Engineer: The target is the MPN domain of UPF0758 protein CBUD_1789 from Coxiella burnetii. An antibody Fv is modelled against a site spanning helix, strands and loops, with each chain numbered sequentially.

Target: QLGCTQDAQQLLYAQLRHHESEVFACLFLDNRHRIIQFEKLFYGSINQASVHPREIIKRALYHNSAALIVAHNHPSGVPDPSQADRAATTHLKEALALIDVRLLDHIIIGDRNSFSFAESGLL

Starting heavy and light chains: VH: QVQLVQSGAEVKKPGASVKVSCKGSGYTFTDSIVHWVRQAPGQRLEWIGEIDPEDGETKYNQKFKGRVTLTVDISASTAYMELSSLRSEDTAVYYCARDPLYSLVYSAEDIWGQGTLVTVSS VL: DVVMTQSPLSLPVTPGEPASISCRSSQSEDDDTPPIILNWYLQKPGQSPQLLIYGAAVRDSGVPDRFSGSGSGTDFTLKISRVEAEDVGVYYCMQYTQGLSTFGQGTKVEIK

Predicted structure:
Amino acid sequence: QLGCTQDAQQLLYAQLRHHESEVFACLFLDNRHRIIQFEKLFYGSINQASVHPREIIKRALYHNSAALIVAHNHPSGVPDPSQADRAATTHLKEALALIDVRLLDHIIIGDRNSFSFAESGLL
Amino acid sequence: QVQLVQSGAEVKKPGASVKVSCKGSGYTFTDSIVHWVRQAPGQRLEWIGEIDPEDGETKYNQKFKGRVTLTVDISASTAYMELSSLRSEDTAVYYCARDPLYSLVYSAEDIWGQGTLVTVSS
Amino acid sequence: DVVMTQSPLSLPVTPGEPASISCRSSQSEDDDTPPIILNWYLQKPGQSPQLLIYGAAVRDSGVPDRFSGSGSGTDFTLKISRVEAEDVGVYYCMQYTQGLSTFGQGTKVEIK
Repeated sequence: QLGCTQDAQQLLYAQLRHHESEVFACLFLDNRHRIIQFEKLFYGSINQASVHPREIIKRALYHNSAALIVAHNHPSGVPDPSQADRAATTHLKEALALIDVRLLDHIIIGDRNSFSFAESGLL
Repeated sequence: QVQLVQSGAEVKKPGASVKVSCKGSGYTFTDSIVHWVRQAPGQRLEWIGEIDPEDGETKYNQKFKGRVTLTVDISASTAYMELSSLRSEDTAVYYCARDPLYSLVYSAEDIWGQGTLVTVSS
Repeated sequence: DVVMTQSPLSLPVTPGEPASISCRSSQSEDDDTPPIILNWYLQKPGQSPQLLIYGAAVRDSGVPDRFSGSGSGTDFTLKISRVEAEDVGVYYCMQYTQGLSTFGQGTKVEIK
């Protein structure tokens, strides 16, 4: 809805597509949604237990972020969200809202394409 | 149509200051960030800084910090660049350009002013 | 201090032939560095710069499809598949990172 999610998908695709295991990363954004910083935060299977909102919040506050886009890759190449991906996304969105940081999208990177939670109405 | 129109050429002596204006039209001025870039004769483009008209926040190339001041007058849809303590190497064409913020994560200057020649000579 | 290095600095071309310009950032390649947002601009003789490509590969509206950009990390390339006379001028890459912008030296493209 805001901005062109295809640009975010392309950027994140370039950053994450080469990883052999799941990597969860954050794009930290200012009030104009320009990139402040990009960090790869968690490695291994992505779920509500492995995605730690407390650590994401610490980094968001450190960078004075107004918004985030989060992303991870699926080594299988299929970007469809799992139930674990959906649960972790909901949990993270709620946590960030408490500190007035907007979660703008969660993008899943596959082999040839990506999946956007925002475009799919899942955010 | 979207335009940035800059003030006219200036001739200055070393040690003086110059203030170049950049008037935006054809768009909502506060929806974009204004960048300033200069180009000395035969030289590369050199970024000077940017200003967000909505809150006045600035960022500066460290090379110019302390000598450059960027401001806006929202009611006039006009950005200003003031460069002080001028030296002969400041002779250049000074451009303003807007970043329309259309892209979610990318930043780029899509429309540029016509340029303002500032000549610094004794 | 980030330095953007373009190669070549001068590129004489024959119309109809391809052209390729590279741009390299001196920024560190560590995993935790922010991604480089790389734009390409053309400054035709006597004119202000104009945007060609942003985000390394996305053509600005109205830019012909003979222009293409690629690259990631610290190495980027602009290609012109078939150079036309109107393509002469100086091509600049520009890195945007953490609120700072840095231009390369420019590549002068001219008809030989």

What forms the interface?

Analyst: All structures and binding effects here are computed, not measured. Target R32 forms salt bridges with heavy D52 and E54, and target R34 with heavy E50, while heavy L101 lies against both arginines. Heavy CDR3 also reaches target C4, H33, I35, I69 and the helix bearing D7, A8 and L11. Light CDR1 covers target L11, Q15, Q37 and F38.

Engineer: How does heavy D52E + L101D + Y106G affect the bound state?

Analyst: It is predicted to be greatly destabilised, so the start remains the working design. The original residues engage target R32, R34, D7 and L11. The variant cannot be placed reliably, so its contacts are unknown, and no single mutation can be blamed.

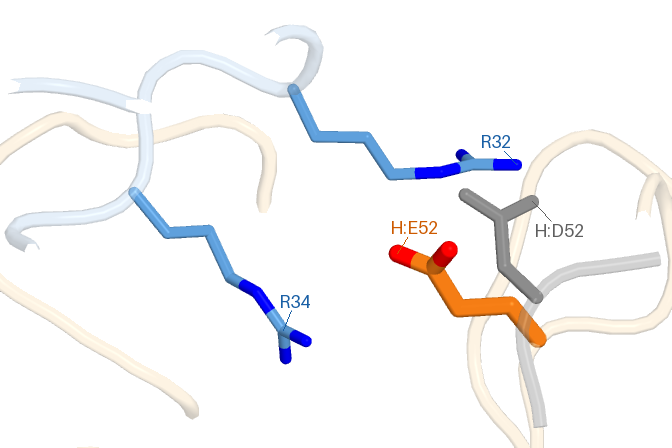
Heavy D52E with target R32 and R34, showing the old side chain in gray, the new in orange and the target's residues in blue. Each close-up shows one of several predicted models, with close polar atoms joined by dashes; the discussion ignores those that don't recur across predictions.

Engineer: Is binding preserved, improved or reduced following heavy L104Y + light P35I?

Analyst: Slightly improved in the prediction, and both enter the working design. Heavy Y104 keeps the leucine's contacts with target C4 and H33 but loses I69. Light I35 covers target L11, Q15 and F38 as the proline does, and heavy Y106 loses its hydrogen bond to the target D7 backbone. These contacts don't explain the gain.

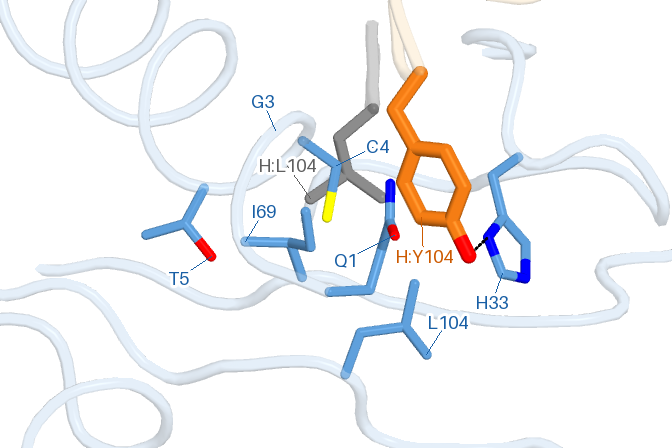
Heavy L104Y with target C4, H33, I69 and their neighbours.

Engineer: Does heavy V105F + light V58I strengthen the hold on the target?

Analyst: No, predicted binding stays roughly level, and the pair is set aside. The larger heavy F105 adds target L29 and I69 to the valine's contacts, while light 58 has no lasting contact either way. Heavy S103 and Y106 lose interactions with target D7, which may offset the extra packing.

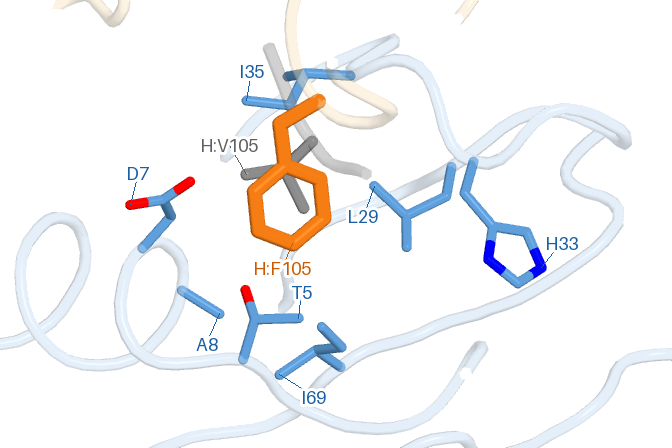
Heavy V105F with target residues including D7, A8, L29, I35 and I69.

Engineer: Characterise the outcome of heavy D52Y + light Q98N.

Analyst: Impaired binding is predicted, so neither stays. Tyrosine hydrogen-bonds to target R32 and rests against it, but cannot replace the aspartate's charge. Heavy E54 also loses its salt bridge there, although heavy D55 gains one. Light 98 only grazes the target in both forms, so heavy D52Y seems the likelier cause.

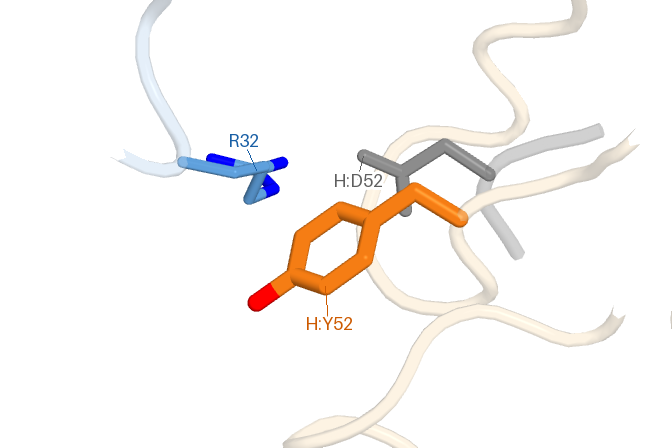
Heavy D52Y with target R32.

Engineer: Does heavy T30D reduce affinity?

Analyst: No, computed affinity is about the same, and threonine stays. This position hydrogen-bonds to target R32 through its backbone before and after, which probably explains the tolerance.

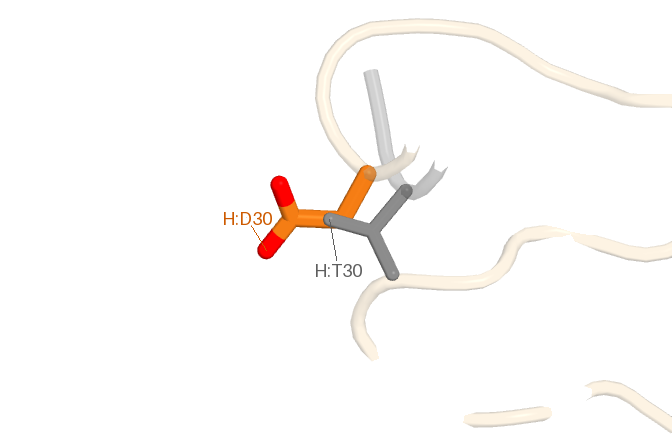
Heavy T30D, with no target residue near enough to draw.

Engineer: Up, down or flat: how does heavy Y106H affect binding?

Analyst: Down, by prediction, so it is dropped. Tyrosine rests against target D7, whereas the smaller histidine hardly reaches it. That lost packing may contribute, though contacts also shift in light CDR1.

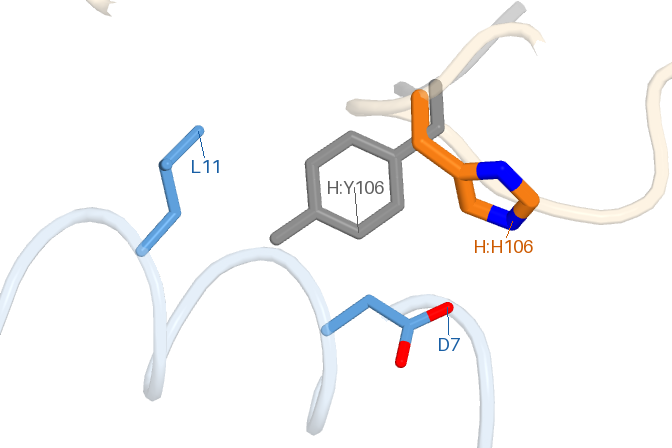
Heavy Y106H with target D7 and L11.

Engineer: What does heavy L101Y do to the bound state?

Analyst: The modelled bound state is strongly destabilised, and leucine stays. Tyrosine keeps contact with target R32 and R34 and even adds a hydrogen bond to R32. Elsewhere, however, light I35 loses target L11 and Q15, and light P34 loses target Q37. The bulkier ring may disturb how the whole Fv sits.

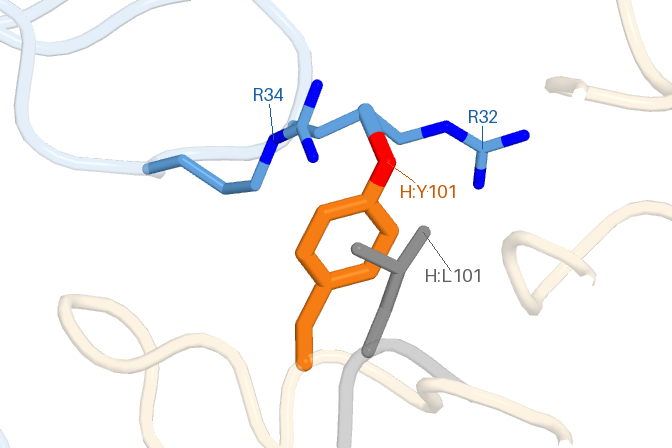
Heavy L101Y with target R32 and R34.

Engineer: Is binding preserved, improved or reduced with heavy I33D + Y104T?

Analyst: Reduced, as predicted, and neither is kept. Heavy D33 forms salt bridges with target R32 and R34, which the isoleucine only brushes. Heavy T104 trades packing against target C4 and H33 for a hydrogen bond to D7. The binder shifts and heavy E50 and D52 lose their salt bridges, so the new charge pairs seem merely to replace existing ones.

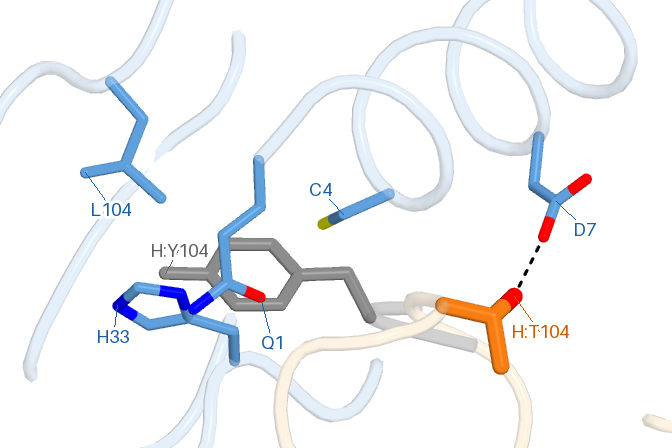
Heavy Y104T with target Q1, C4, D7, H33 and L104.

Engineer: Does light P34Q strengthen binding?

Analyst: No, expected binding hardly moves, so proline remains. Its packing against target Q37 becomes a hydrogen bond to the same residue, apparently an even exchange.

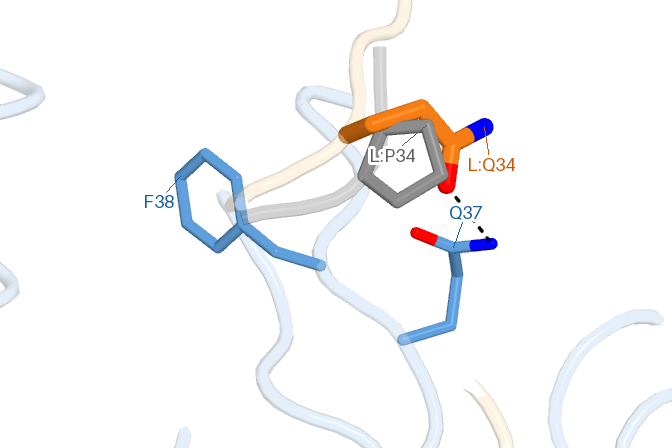
Light P34Q with target Q37 and F38.

Engineer: Characterise the trial of heavy I33G + heavy D52E + light Q98L.

Analyst: Severely impaired binding is predicted, and all are discarded. Of the original residues, only heavy D52 makes a substantial contact, its salt bridge to target R32. The variant's placement is too uncertain to read. Both trials containing heavy D52E end this way, suggesting that the acid's length matters, but neither isolates it.

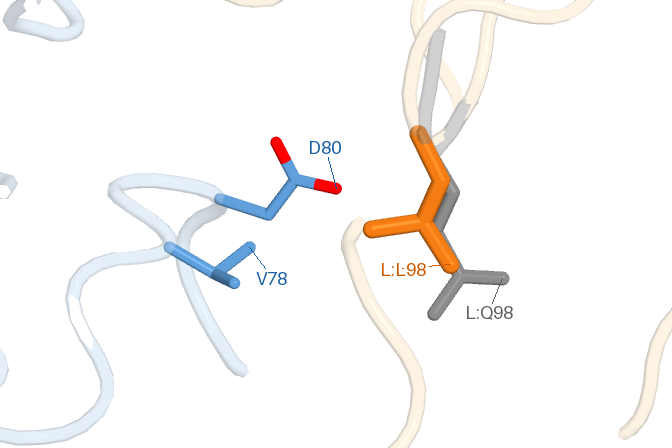
Light Q98L with target V78 and D80, the old binder superimposed on the new pose.

Engineer: Does heavy Y106K + heavy E109L + light I35F reduce affinity?

Analyst: Yes, predicted affinity falls, and the working design stands. Heavy K106 gives up the tyrosine's contact with target D7, and heavy 109 has no stable target contact in either form. Light F35 retains target L11, Q15 and F38 and adds a backbone hydrogen bond to Q37, while heavy V105 moves from target A8 and I35 to L11. This trial cannot separate those effects.

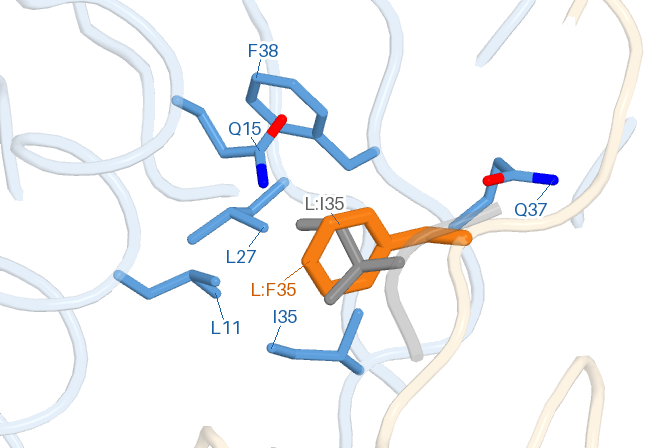
Light I35F with target L11, Q15, L27, I35, Q37 and F38.

Engineer: Up, down or flat for heavy Y106K + light I35F + light V58I?

Analyst: Up in the prediction, and all three join the working design. Heavy K106 again leaves target D7. Light F35 keeps the isoleucine's partners and adds both packing and a backbone hydrogen bond with target Q37. Light I58 now reaches target D7 and Q10, which valine does not.

The contrast with the previous trial could come from adding light I58, retaining heavy E109, or both. Light V58I brings no gain alongside heavy V105F, so any benefit probably depends on its surroundings, perhaps on room vacated by heavy Y106.

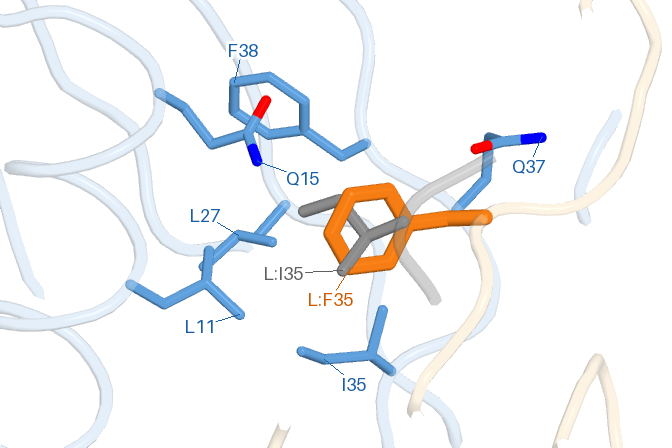
Light I35F among target L11, Q15, L27, I35, Q37 and F38.

Engineer: How does heavy V105F alone now affect the bound state?

Analyst: It is predicted to be destabilised, so valine stays. Phenylalanine keeps target D7 and L11 and adds I35, and new polar contacts appear elsewhere. However, heavy S103 loses packing with target D7, heavy Y104 leaves target L104, and light T33 loses its backbone hydrogen bond to target Q37. In both trials with this ring, its extra reach seems to come at its neighbours' expense.

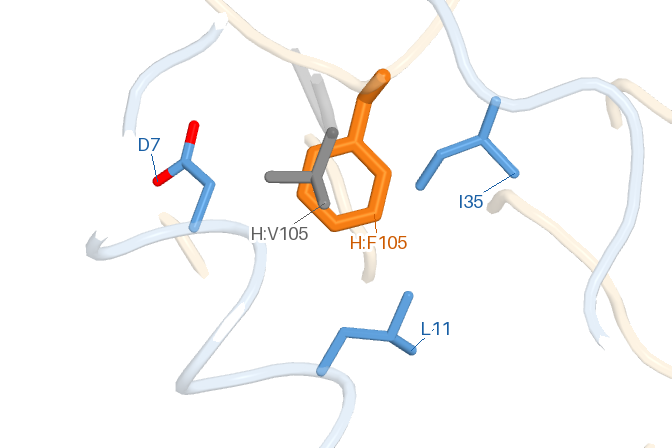
Heavy V105F with target D7, L11 and I35.

Engineer: Is binding preserved, improved or reduced following heavy Y102D?

Analyst: Improved, by prediction, and the mutation is kept. Tyrosine only skims target G3 and C4, whereas the aspartate's backbone hydrogen-bonds to the backbone of C4. The side chain may therefore help indirectly, by letting the loop settle closer.

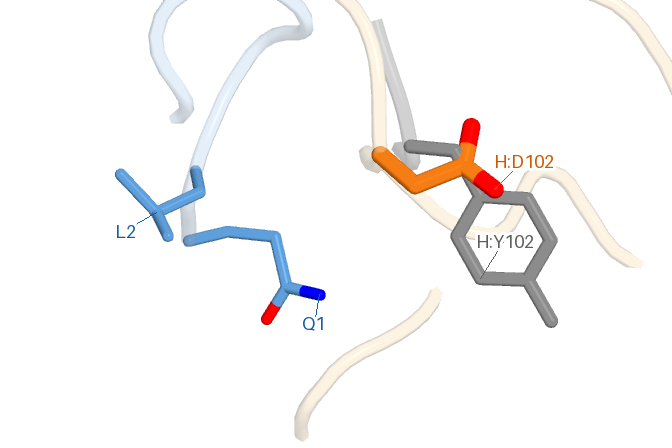
Heavy Y102D with target Q1 and L2.

Engineer: Which design is best overall?

Analyst: The one carrying heavy Y102D + L104Y + Y106K and light P35F + V58I. It is predicted to bind far better than the start, with a confidently modelled interface.

Its sequences: VH: QVQLVQSGAEVKKPGASVKVSCKGSGYTFTDSIVHWVRQAPGQRLEWIGEIDPEDGETKYNQKFKGRVTLTVDISASTAYMELSSLRSEDTAVYYCARDPLDSYVKSAEDIWGQGTLVTVSS VL: DVVMTQSPLSLPVTPGEPASISCRSSQSEDDDTPFIILNWYLQKPGQSPQLLIYGAAIRDSGVPDRFSGSGSGTDFTLKISRVEAEDVGVYYCMQYTQGLSTFGQGTKVEIK

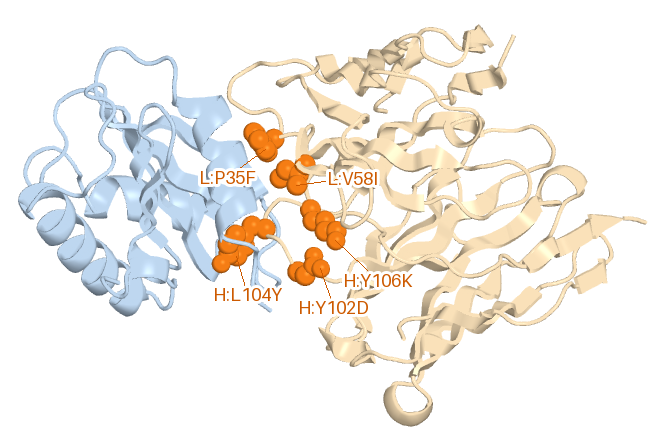
The whole final complex, with the target pale blue, the binder pale orange and side chains that differ from the start as orange spheres.

Engineer: What does this target want from a binder?

Analyst: The predictions favor acids around its arginines: heavy D52 and E54 at target R32, and heavy E50 at target R34. Heavy L101 lies against both, and light Y96 hydrogen-bonds to target R34.

In heavy CDR3, they favor aspartate at 102 for the backbone approach to target C4, a large residue such as tyrosine at 104 against target L29, H33 and I69, and compact valine at 105 against target L11 and I35. Heavy S103 and light Y54 offer hydroxyls to target D7. Aromatic light F35 over target L11, Q37 and F38 is favored in combination with heavy K106 and aliphatic light I58, which meets target D7 and Q10.

They argue against bulky rings at heavy 101 and 105 and histidine at heavy 106. With less certainty, because the mutations come in groups, they also disfavor replacing heavy D52 or E109, or pairing an acid at heavy 33 with a small residue at heavy 104.